Tuning an antibody Fv against the ADAMTS15 disintegrin domain

The starting design is an antibody Fv directed at the disintegrin domain of mouse ADAMTS15 (a disintegrin and metalloproteinase with thrombospondin motifs 15). Nothing here comes from experiment: all structures and binding effects are computed predictions.

Target: SKPITLPEDLPGTSYSLSQQCELAFGVGSKPCPYMQYCTKLWCTGKAKGQMVCQTRHFPWADGTSCGEGKFCLKGACVERHNPNKYRV

Starting design: VH: QVQLVQSGAEVKKPGASVKVSCKASGYTFTDSYIHWVRQAPGQGLEWMGYIDAKNGFANYHQNFKDRVTMTRDTSISTAYMELSRLRSDDTAVYYCARADAKKIPEGTFDPWGQGTTVTVSS VL: DIVMSQSPSSLSASVGDRVTITCKSSQSLYDPQKGKNRLAWYQQKPGKSPKLLIYWADKLESGVPDRFSGSGSGTDFTLTISSLQPEDFATYYCQQNLIPFTFGQGTKLEIK

Structure prediction before any mutation:
């Protein structure tokens, strides 16, 4: 196995979940409650006059924090220094 | 004392709609999500969706999104679930349940309403 | 959707027995930000609405007898009744609390 070191410039280190939602669905879109970490980005929007949760079916941006010392990578929440979790 | 009290039993024909009410008391209604869960006779629990009592935001399970509407009236602390185009397999007890929007764990249900039996028969 | 599988589907036991019920999820329920698992257990008696027993996989809800306990992590969870009482006749459900919410199919516990 080889170690994975997260470069500090991955997009999720620079873009909060709120910013990711705004990029996907426009200004004012917010992350939805109850989301699974990293796997799929759900954001608020309007459908037929009601605020609803919607998704474009892509994961949270690589580098997004999902806990102390953890970040999202290809839809999974991983330890910063856990080289065995990401063998492809 | 936190309570959810639901409207009474309904008997409907296929193709009709039903609207079930859920009146909350004993807490600040707008600090909660109201979830709807149904249970067919002899079967398990099936989550249908929720509404945020504060802002009316709703999230529906994909199996119901084309037929269900969840609303609320904050002035009387009441949530509503309306299911349209009823089929015989929609016969079930329909529960509302509170999930506190501010404390951990946000997605556990306490309390539940007493349930509303909806019977769909021709 | 996260599939929740309970085992067994039903069981019979005597007053005083130790009973275990298992629940497996198709994906991890571990919340890395909270450091806890997003799993709850409910008890449902015939003709009644469900009652919350356990949240965060192992936290006992207020007012629930301490003979009930929960354990497990990730995808494998257990509800234990340490000394079965006559009032514990019920169906038990596990629930994961991530969108979309799903429940196990239930475990019917019959008391002899």
């Amino acid at each position: 196995s080889k170690p994975i070191t997260l470069p500090e410039d991955l997009p999720g280190t620079s873009y909060s979940l709120s910013q990711q939602c705004e990029l996907a669905f426009g200004v004012g879109s917010k992350p939805c409650p109850y989301m699974q970490y990293c796997t799929k980005l759900w954001c608020t929007g309007k459908a037929k006059g009601q605020m609803v949760c919607q998704t474009r079916h892509f994961p949270w941006a690589d580098g997004t924090s999902c806990g102390e010392g953890k970040f999202c990578l290809k839809g999974a929440c991983v330890e910063r220094h856990n080289p065995n979790k990401y063998r492809v | 004392q936190v309570q959810l009290v639901q409207s009474g039993a309904e008997v409907k024909k296929p193709g009709a709609s039903v609207k079930v009410s859920c009146k909350a008391s004993g807490y600040t209604f707008t600090d909660s999500y109201i979830h709807w869960v149904r249970q067919a006779p002899g079967q398990g629990l099936e989550w249908m969706g929720y509404i945020d009592a504060k802002n009316g935001f709703a999230n529906y399970h994909q199996n119901f999104k084309d037929r269900v509407t969840m609303t609320r009236d904050t002035s009387i602390s009441t949530a509503y679930m309306e299911l349209s185009r009823l089929r015989s397999d929609d016969t079930a007890v329909y529960y509302c349940a509170r999930a506190d929007a501010k404390k951990i764990p946000e997605g556990t249900f306490d309390p539940w309403g007493q349930g509303t039996t909806v019977t769909v028969s021709s | 959707d996260i599939v929740m599988s309970q085992s067994p589907s039903s069981l019979s036991a005597s007053v005083g027995d130790r009973v275990t019920i298992t629940c497996k999820s198709s994906q991890s329920l571990y919340d890395p930000q909270k450091g806890k698992n997003r799993l709850a257990w409910y008890q449902q008696k015939p003709g009644k609405s469900p009652k919350l027993l356990i949240y965060w996989a192992d936290k006992l809800e207020s007012g629930v007898p301490d003979r009930f306990s929960g354990s497990g992590s990730g995808t494998d969870f257990t509800l234990t009744i340490s000394s079965l009482q006559p009032e514990d006749f019920a169906t038990y459900y596990c629930q994961q609390n991530l969108i979309p919410f799903t429940f196990g199919q239930g475990t019917k516990l019959e008391i002899k």

Numbering runs sequentially along each chain, with no antibody scheme. Binder residues are marked VH or VL, and the rest belong to the target.

The Fv surrounds target Tyr34 with VH Tyr33, His35 and Tyr50 and VL Ile99 and Phe101. On one flank, VH Phe57 lies against target strand residues Thr44, Met51 and Cys53, while VH Ala58 pairs its backbone with Met51. On the other, VL Asp31, Pro32 and Gln33 meet target Tyr37. Each mutant is made from, and compared with, the best design so far, called the reference.

1. Applied to this binder, VH G56T and N59L with VL P32D are predicted to be detrimental to binding. In the reference, VH Gly56 grazes Gln50, VH Asn59 touches Cys53, and VL Pro32 rests on Tyr37, Cys66 and Cys77. A charge may suit that last, largely nonpolar patch poorly, but the mutant cannot be placed reliably and no single edit can be blamed.

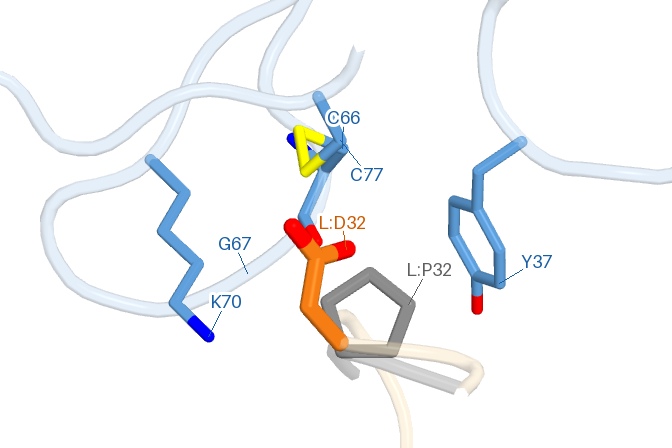
VL P32D on the reference pose, with the old side chain gray, the new one orange and target residues, including Tyr37, Cys66 and Cys77, blue. Each close-up shows one of several predicted models, with close polar atoms joined by dashes; the text counts only contacts that most of the models share.

2. Honestly, the VH E106W mutant looks like a step backward in the prediction. The CDR-H3 glutamate only brushes Tyr34, and with tryptophan the binding arrangement becomes uncertain. The large ring may crowd the site.

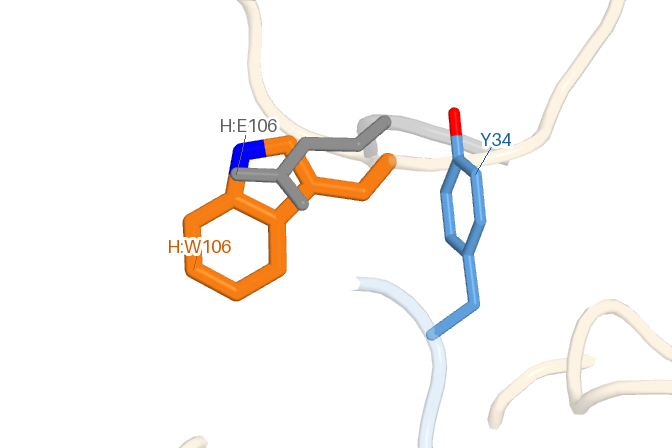
VH E106W beside target Tyr34.

3. The binder bearing VL Q33K is predicted to stick to the target better than the reference. Glutamine touches only Tyr37, whereas lysine also reaches Cys66 and Gly67, so its longer chain probably covers these loops better. Elsewhere, VH Phe57 picks up Gly45 and VH Met70 loses a backbone hydrogen bond to Gln50. The edit is carried forward.

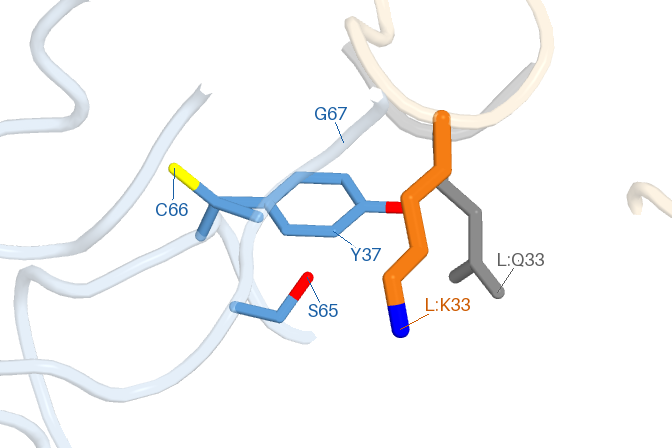
VL Q33K with target Tyr37, Cys66 and Gly67.

4. Provided VL K33E is present, the binder's hold is expected to loosen. Glutamate keeps Tyr37 and Gly67 and even hydrogen-bonds to the tyrosine, but it lets go of Cys66, while VH Phe57 loses Gly45. Lysine's reach or charge seems to be worth more than the new bond.

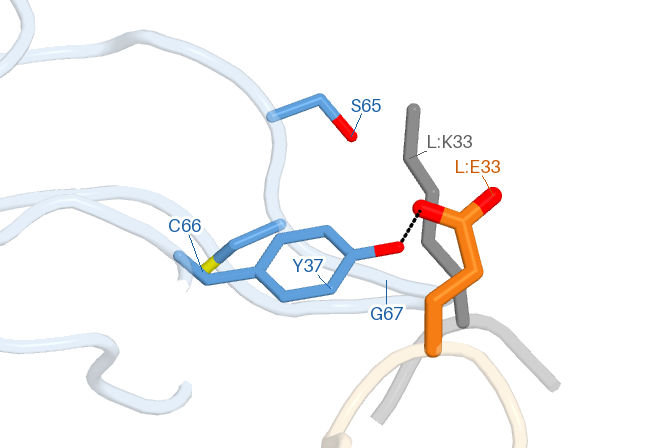
VL K33E with target Tyr37, Cys66 and Gly67.

5. As a result of VL P32I, predicted affinity drops sharply. Isoleucine retains Cys77 but trades Tyr37 and Cys66 for Gly67 and Lys70. Being nonpolar is apparently not enough: proline's compact ring may also hold CDR-L1 in shape against Tyr37.

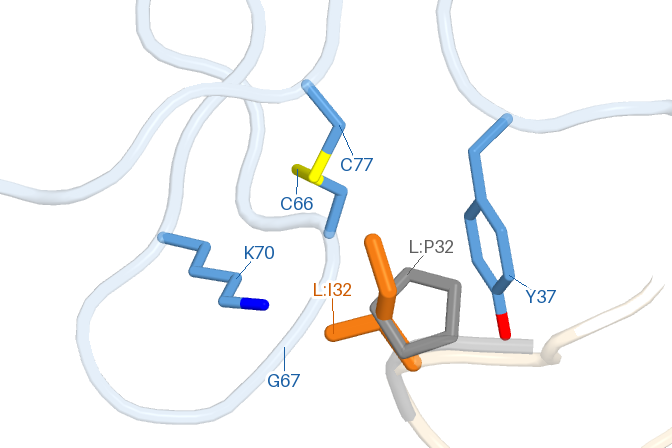
VL P32I among target Tyr37, Cys66, Lys70 and Cys77.

6. With VH F57A, A58F and A99P, the modelled complex is far less tight than the reference. VH Ala57 keeps Met51 but gives up Thr44, Gly45 and Val52. VH Phe58 preserves the backbone pairing and adds side-chain contacts, while VH position 99 still only skims Tyr34. Lost strand coverage or a proline-distorted CDR-H3 could be responsible, and VH Tyr33 also slips off Tyr34.

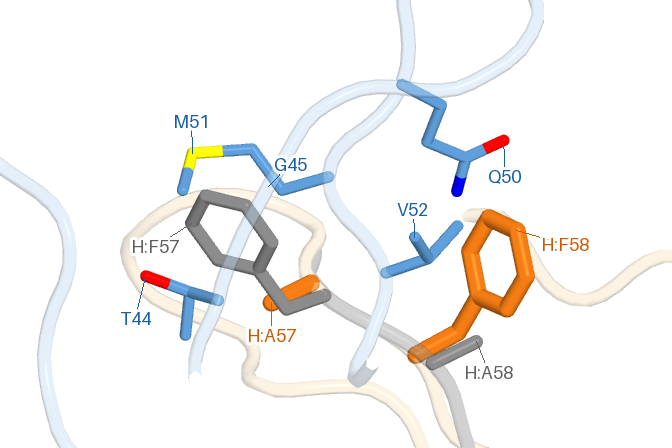
VH F57A and A58F with target Thr44, Gln50, Met51 and Val52.

7. Applied to this binder, VL I99N is predicted to be severely detrimental. The CDR-L3 isoleucine nestles against Tyr34 and Trp42 and shares a backbone hydrogen bond with Tyr34. Asparagine yields no dependable placement, suggesting that a polar amide cannot replace this hydrophobic packing.

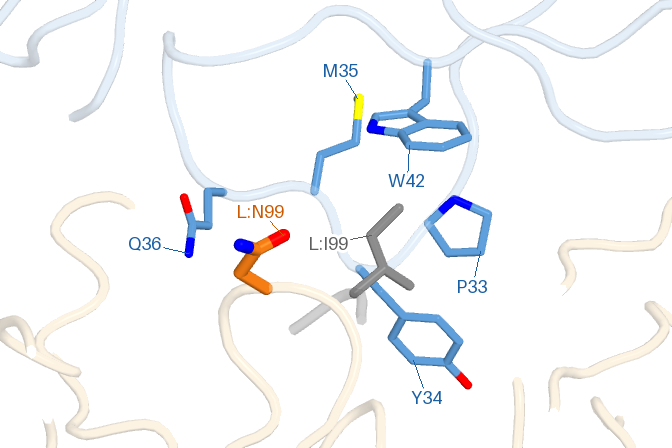
VL I99N on the reference pose, near target Tyr34, Met35 and Trp42.

8. Honestly, the mutant combining VH F57Y and E106I with VL L98I looks like a predicted improvement. VH Tyr57 keeps the same partners, VL Ile98 stays on Gln36, and VH Ile106 touches Tyr34 less than glutamate does in this reference. VL Ile99 shifts from Trp42 to Met35. These contacts do not explain the gain, and all three edits go forward together.

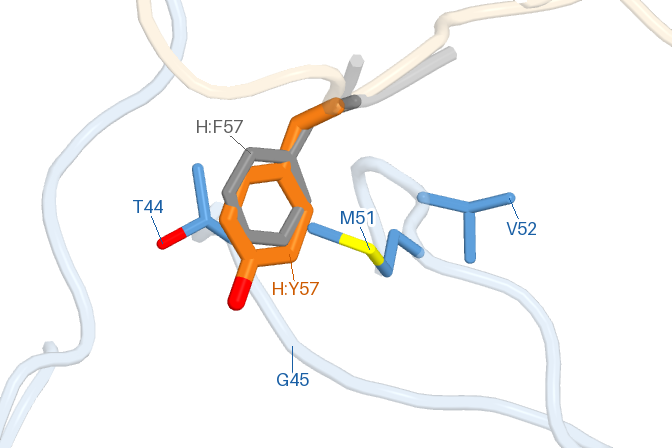
VH F57Y against target Thr44, Gly45, Met51 and Val52.

9. The binder bearing VH N59V and I104S with VL P32D is predicted to stick far worse than the reference. VH Val59 keeps Cys53, but VH Ser104 abandons the isoleucine's contacts with Pro33 and Tyr34. VL Asp32 leaves Tyr37 and forms a salt bridge with Lys70. That charge pair does not rescue the combination, plausibly because packing is lost on both target tyrosines.

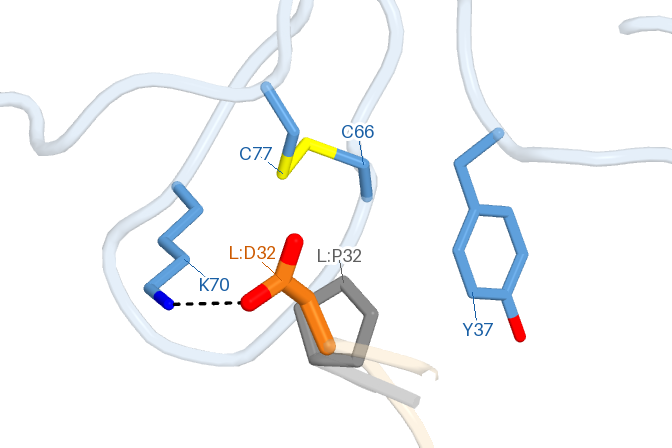
VL P32D with target Tyr37, Lys70 and Cys77.

10. With VH Y50M and A99Y plus VL D31Y present, the hold is expected to loosen greatly. The edits remove a ring from Pro33 and Tyr34, add bulk near Tyr34, and replace a hydrogen-bond partner of Tyr37. Any of these could hurt, and the modelled complex is too uncertain to say more.

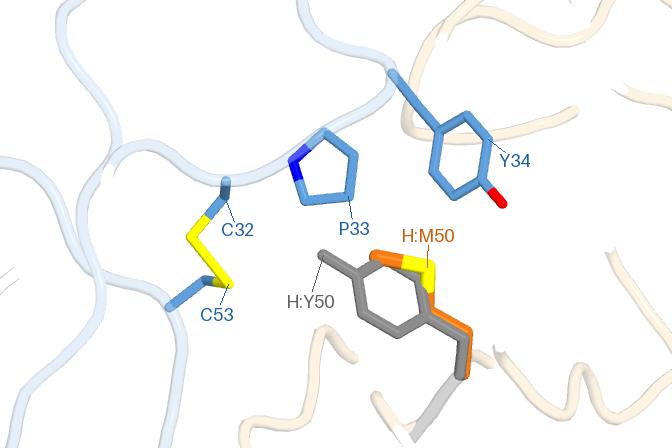
VH Y50M on the reference pose, near target Pro33, Tyr34 and Cys53.

11. As a result of VH P105L and I106M, computed affinity falls steeply. Both original residues merely graze Tyr34. Afterwards, the leucine brushes Tyr37 and the methionine has no lasting partner. The damage may be indirect, through loop shape, since VH Tyr33 loses Tyr34 and VL Pro32 loses Cys77.

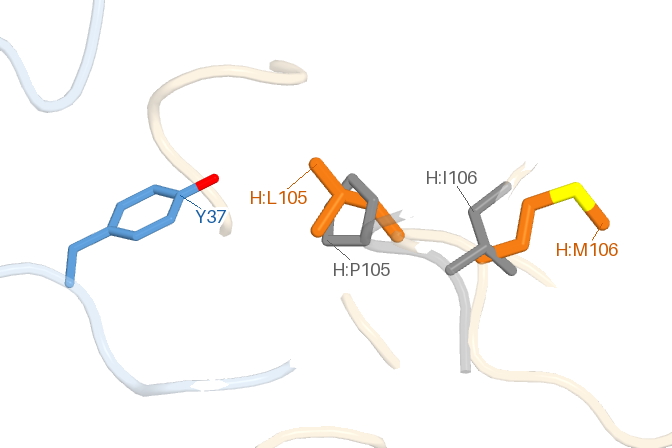
VH P105L and I106M with target Tyr37.

12. The complex with the VH Y57V mutant is predicted to be about as tight as the reference. Valine misses Gly45 but still covers Thr44, Met51 and Val52, and VH Tyr60 and Met70 regain hydrogen bonds to Gln50. An aromatic ring seems unnecessary here. The reference stays unchanged.

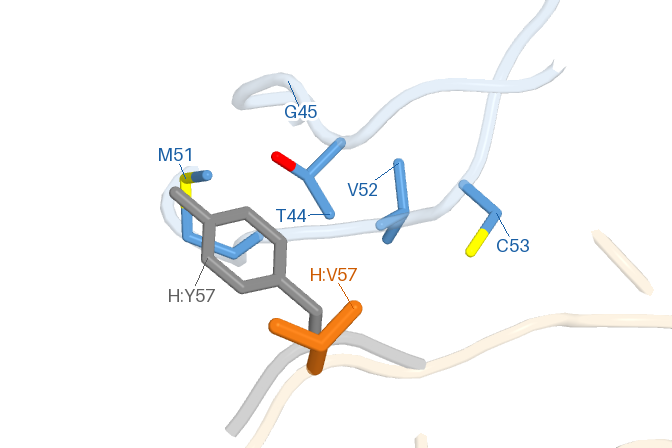
VH Y57V against target Thr44, Gly45, Met51 and Val52.

13. Applied to this binder, VL F101P is predicted to harm binding badly. Phenylalanine presses against Tyr34, and the proline mutant finds no convincing fit. Removing the aromatic surface while constraining the backbone probably disrupts the pocket.

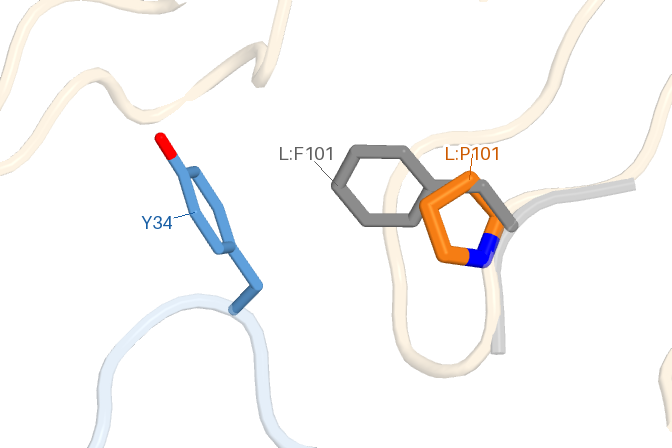
VL F101P on the reference pose, beside target Tyr34.

14. Honestly, the VL F101W mutant looks like a long step backward in the model. Tryptophan is aromatic too, yet the Tyr34 contact gives way to an unreliable placement. Together with the proline result, this suggests that the site needs phenylalanine's particular size and shape.

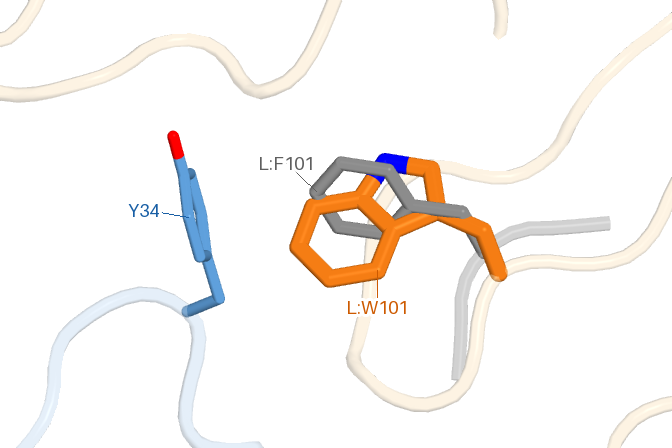
VL F101W beside target Tyr34.

15. The binder bearing VH Y57F with VL K33L and R38L is predicted to stick far worse, and its position on the target is unclear. In the reference, VL Lys33 lies on Tyr37 and Gly67, and VL Arg38 donates a hydrogen bond to the Tyr34 backbone, which a leucine side chain cannot do. Since VH Phe57 covers the strands in earlier references, the VL edits are the likelier cause.

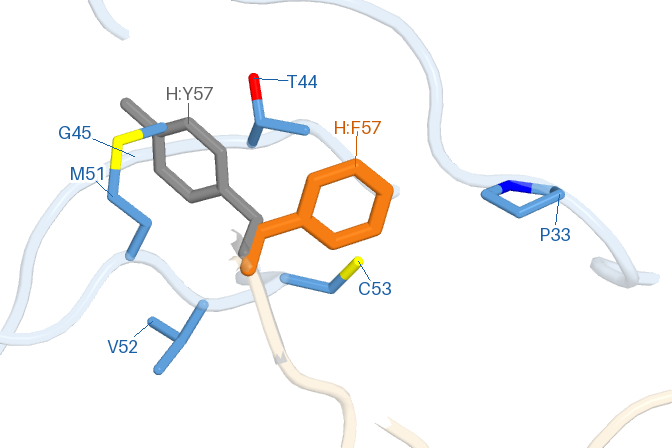
VH Y57F with target Thr44, Gly45, Met51 and Val52.

16. Provided VH Y57V and VL I98F are present, the hold is expected to tighten. VH Val57 again covers the strands, and the Gln50 hydrogen bonds return. VL Phe98 spans Gln36 and Tyr37, where isoleucine reaches only Gln36, and the VL Pro32 backbone gains a hydrogen bond to Lys70. Because valine alone is neutral in mutant 12, the broader phenylalanine probably supplies the gain. Both edits are kept.

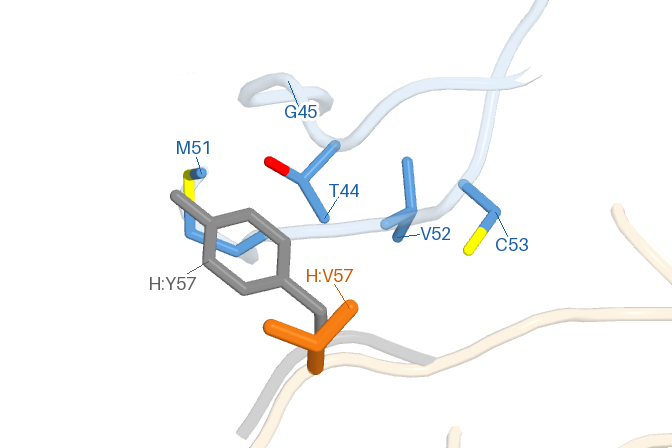
VH Y57V with target Thr44, Met51, Val52 and Cys53.

17. Following VH Y50F and VL Y30D, predicted affinity roughly holds. VH Phe50 still lies against Pro33 and Tyr34, so the hydroxyl looks dispensable. VL Asp30 drops only a glancing contact with Lys70. Hydrogen bonds appear between VH His35 and Tyr34 and between VL Gln27 and Gln36, with no clear net benefit. Neither edit is kept.

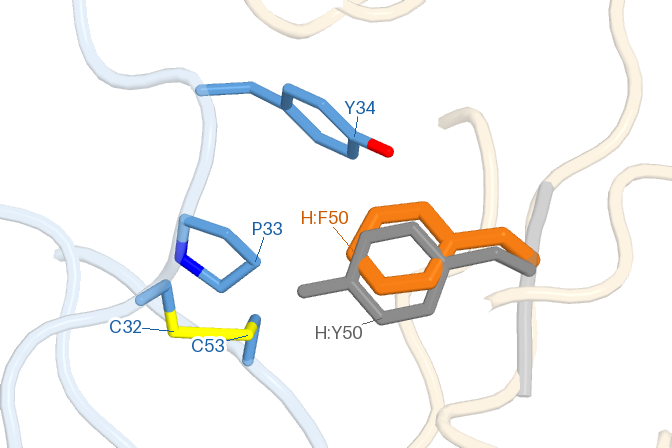
VH Y50F near target Pro33, Tyr34 and Cys53.

The best design overall is mutant 16, which has a confidently modelled interface and is predicted to bind far better than the start. Its net edits are VH F57V and E106I and VL Q33K and L98F.

Final design: VH: QVQLVQSGAEVKKPGASVKVSCKASGYTFTDSYIHWVRQAPGQGLEWMGYIDAKNGVANYHQNFKDRVTMTRDTSISTAYMELSRLRSDDTAVYYCARADAKKIPIGTFDPWGQGTTVTVSS VL: DIVMSQSPSSLSASVGDRVTITCKSSQSLYDPKKGKNRLAWYQQKPGKSPKLLIYWADKLESGVPDRFSGSGSGTDFTLTISSLQPEDFATYYCQQNFIPFTFGQGTKLEIK

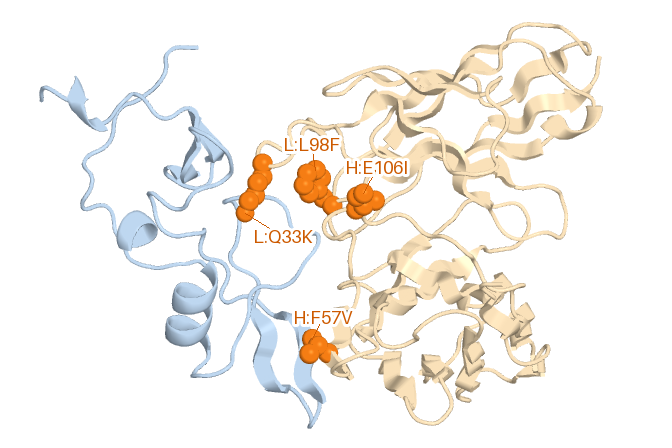
The final complex, with the target pale blue, the binder pale orange and side chains that differ from the start as orange spheres.

Against this target, the predictions favor a snug, largely hydrophobic pocket around Tyr34. That means phenylalanine at VL 101, isoleucine at VL 99 and tyrosine or phenylalanine at VH 50. VH Tyr33, His35 and Ile104 and VL Arg38 complete the site, though none is tested alone. Around target Tyr37, they favor a rigid proline at VL 32, a long lysine at VL 33 and probably an aromatic ring at VL 98, alongside the hydrogen bond from VL Asp31. On the target's strands, either valine or an aromatic residue serves at VH 57, next to the backbone pairing of VH Ala58 with Met51 and Cys53.

The predictions argue against tryptophan at VL 101 or VH 106, against making the pocket's isoleucines polar, and against giving up close packing for a new hydrogen bond or salt bridge.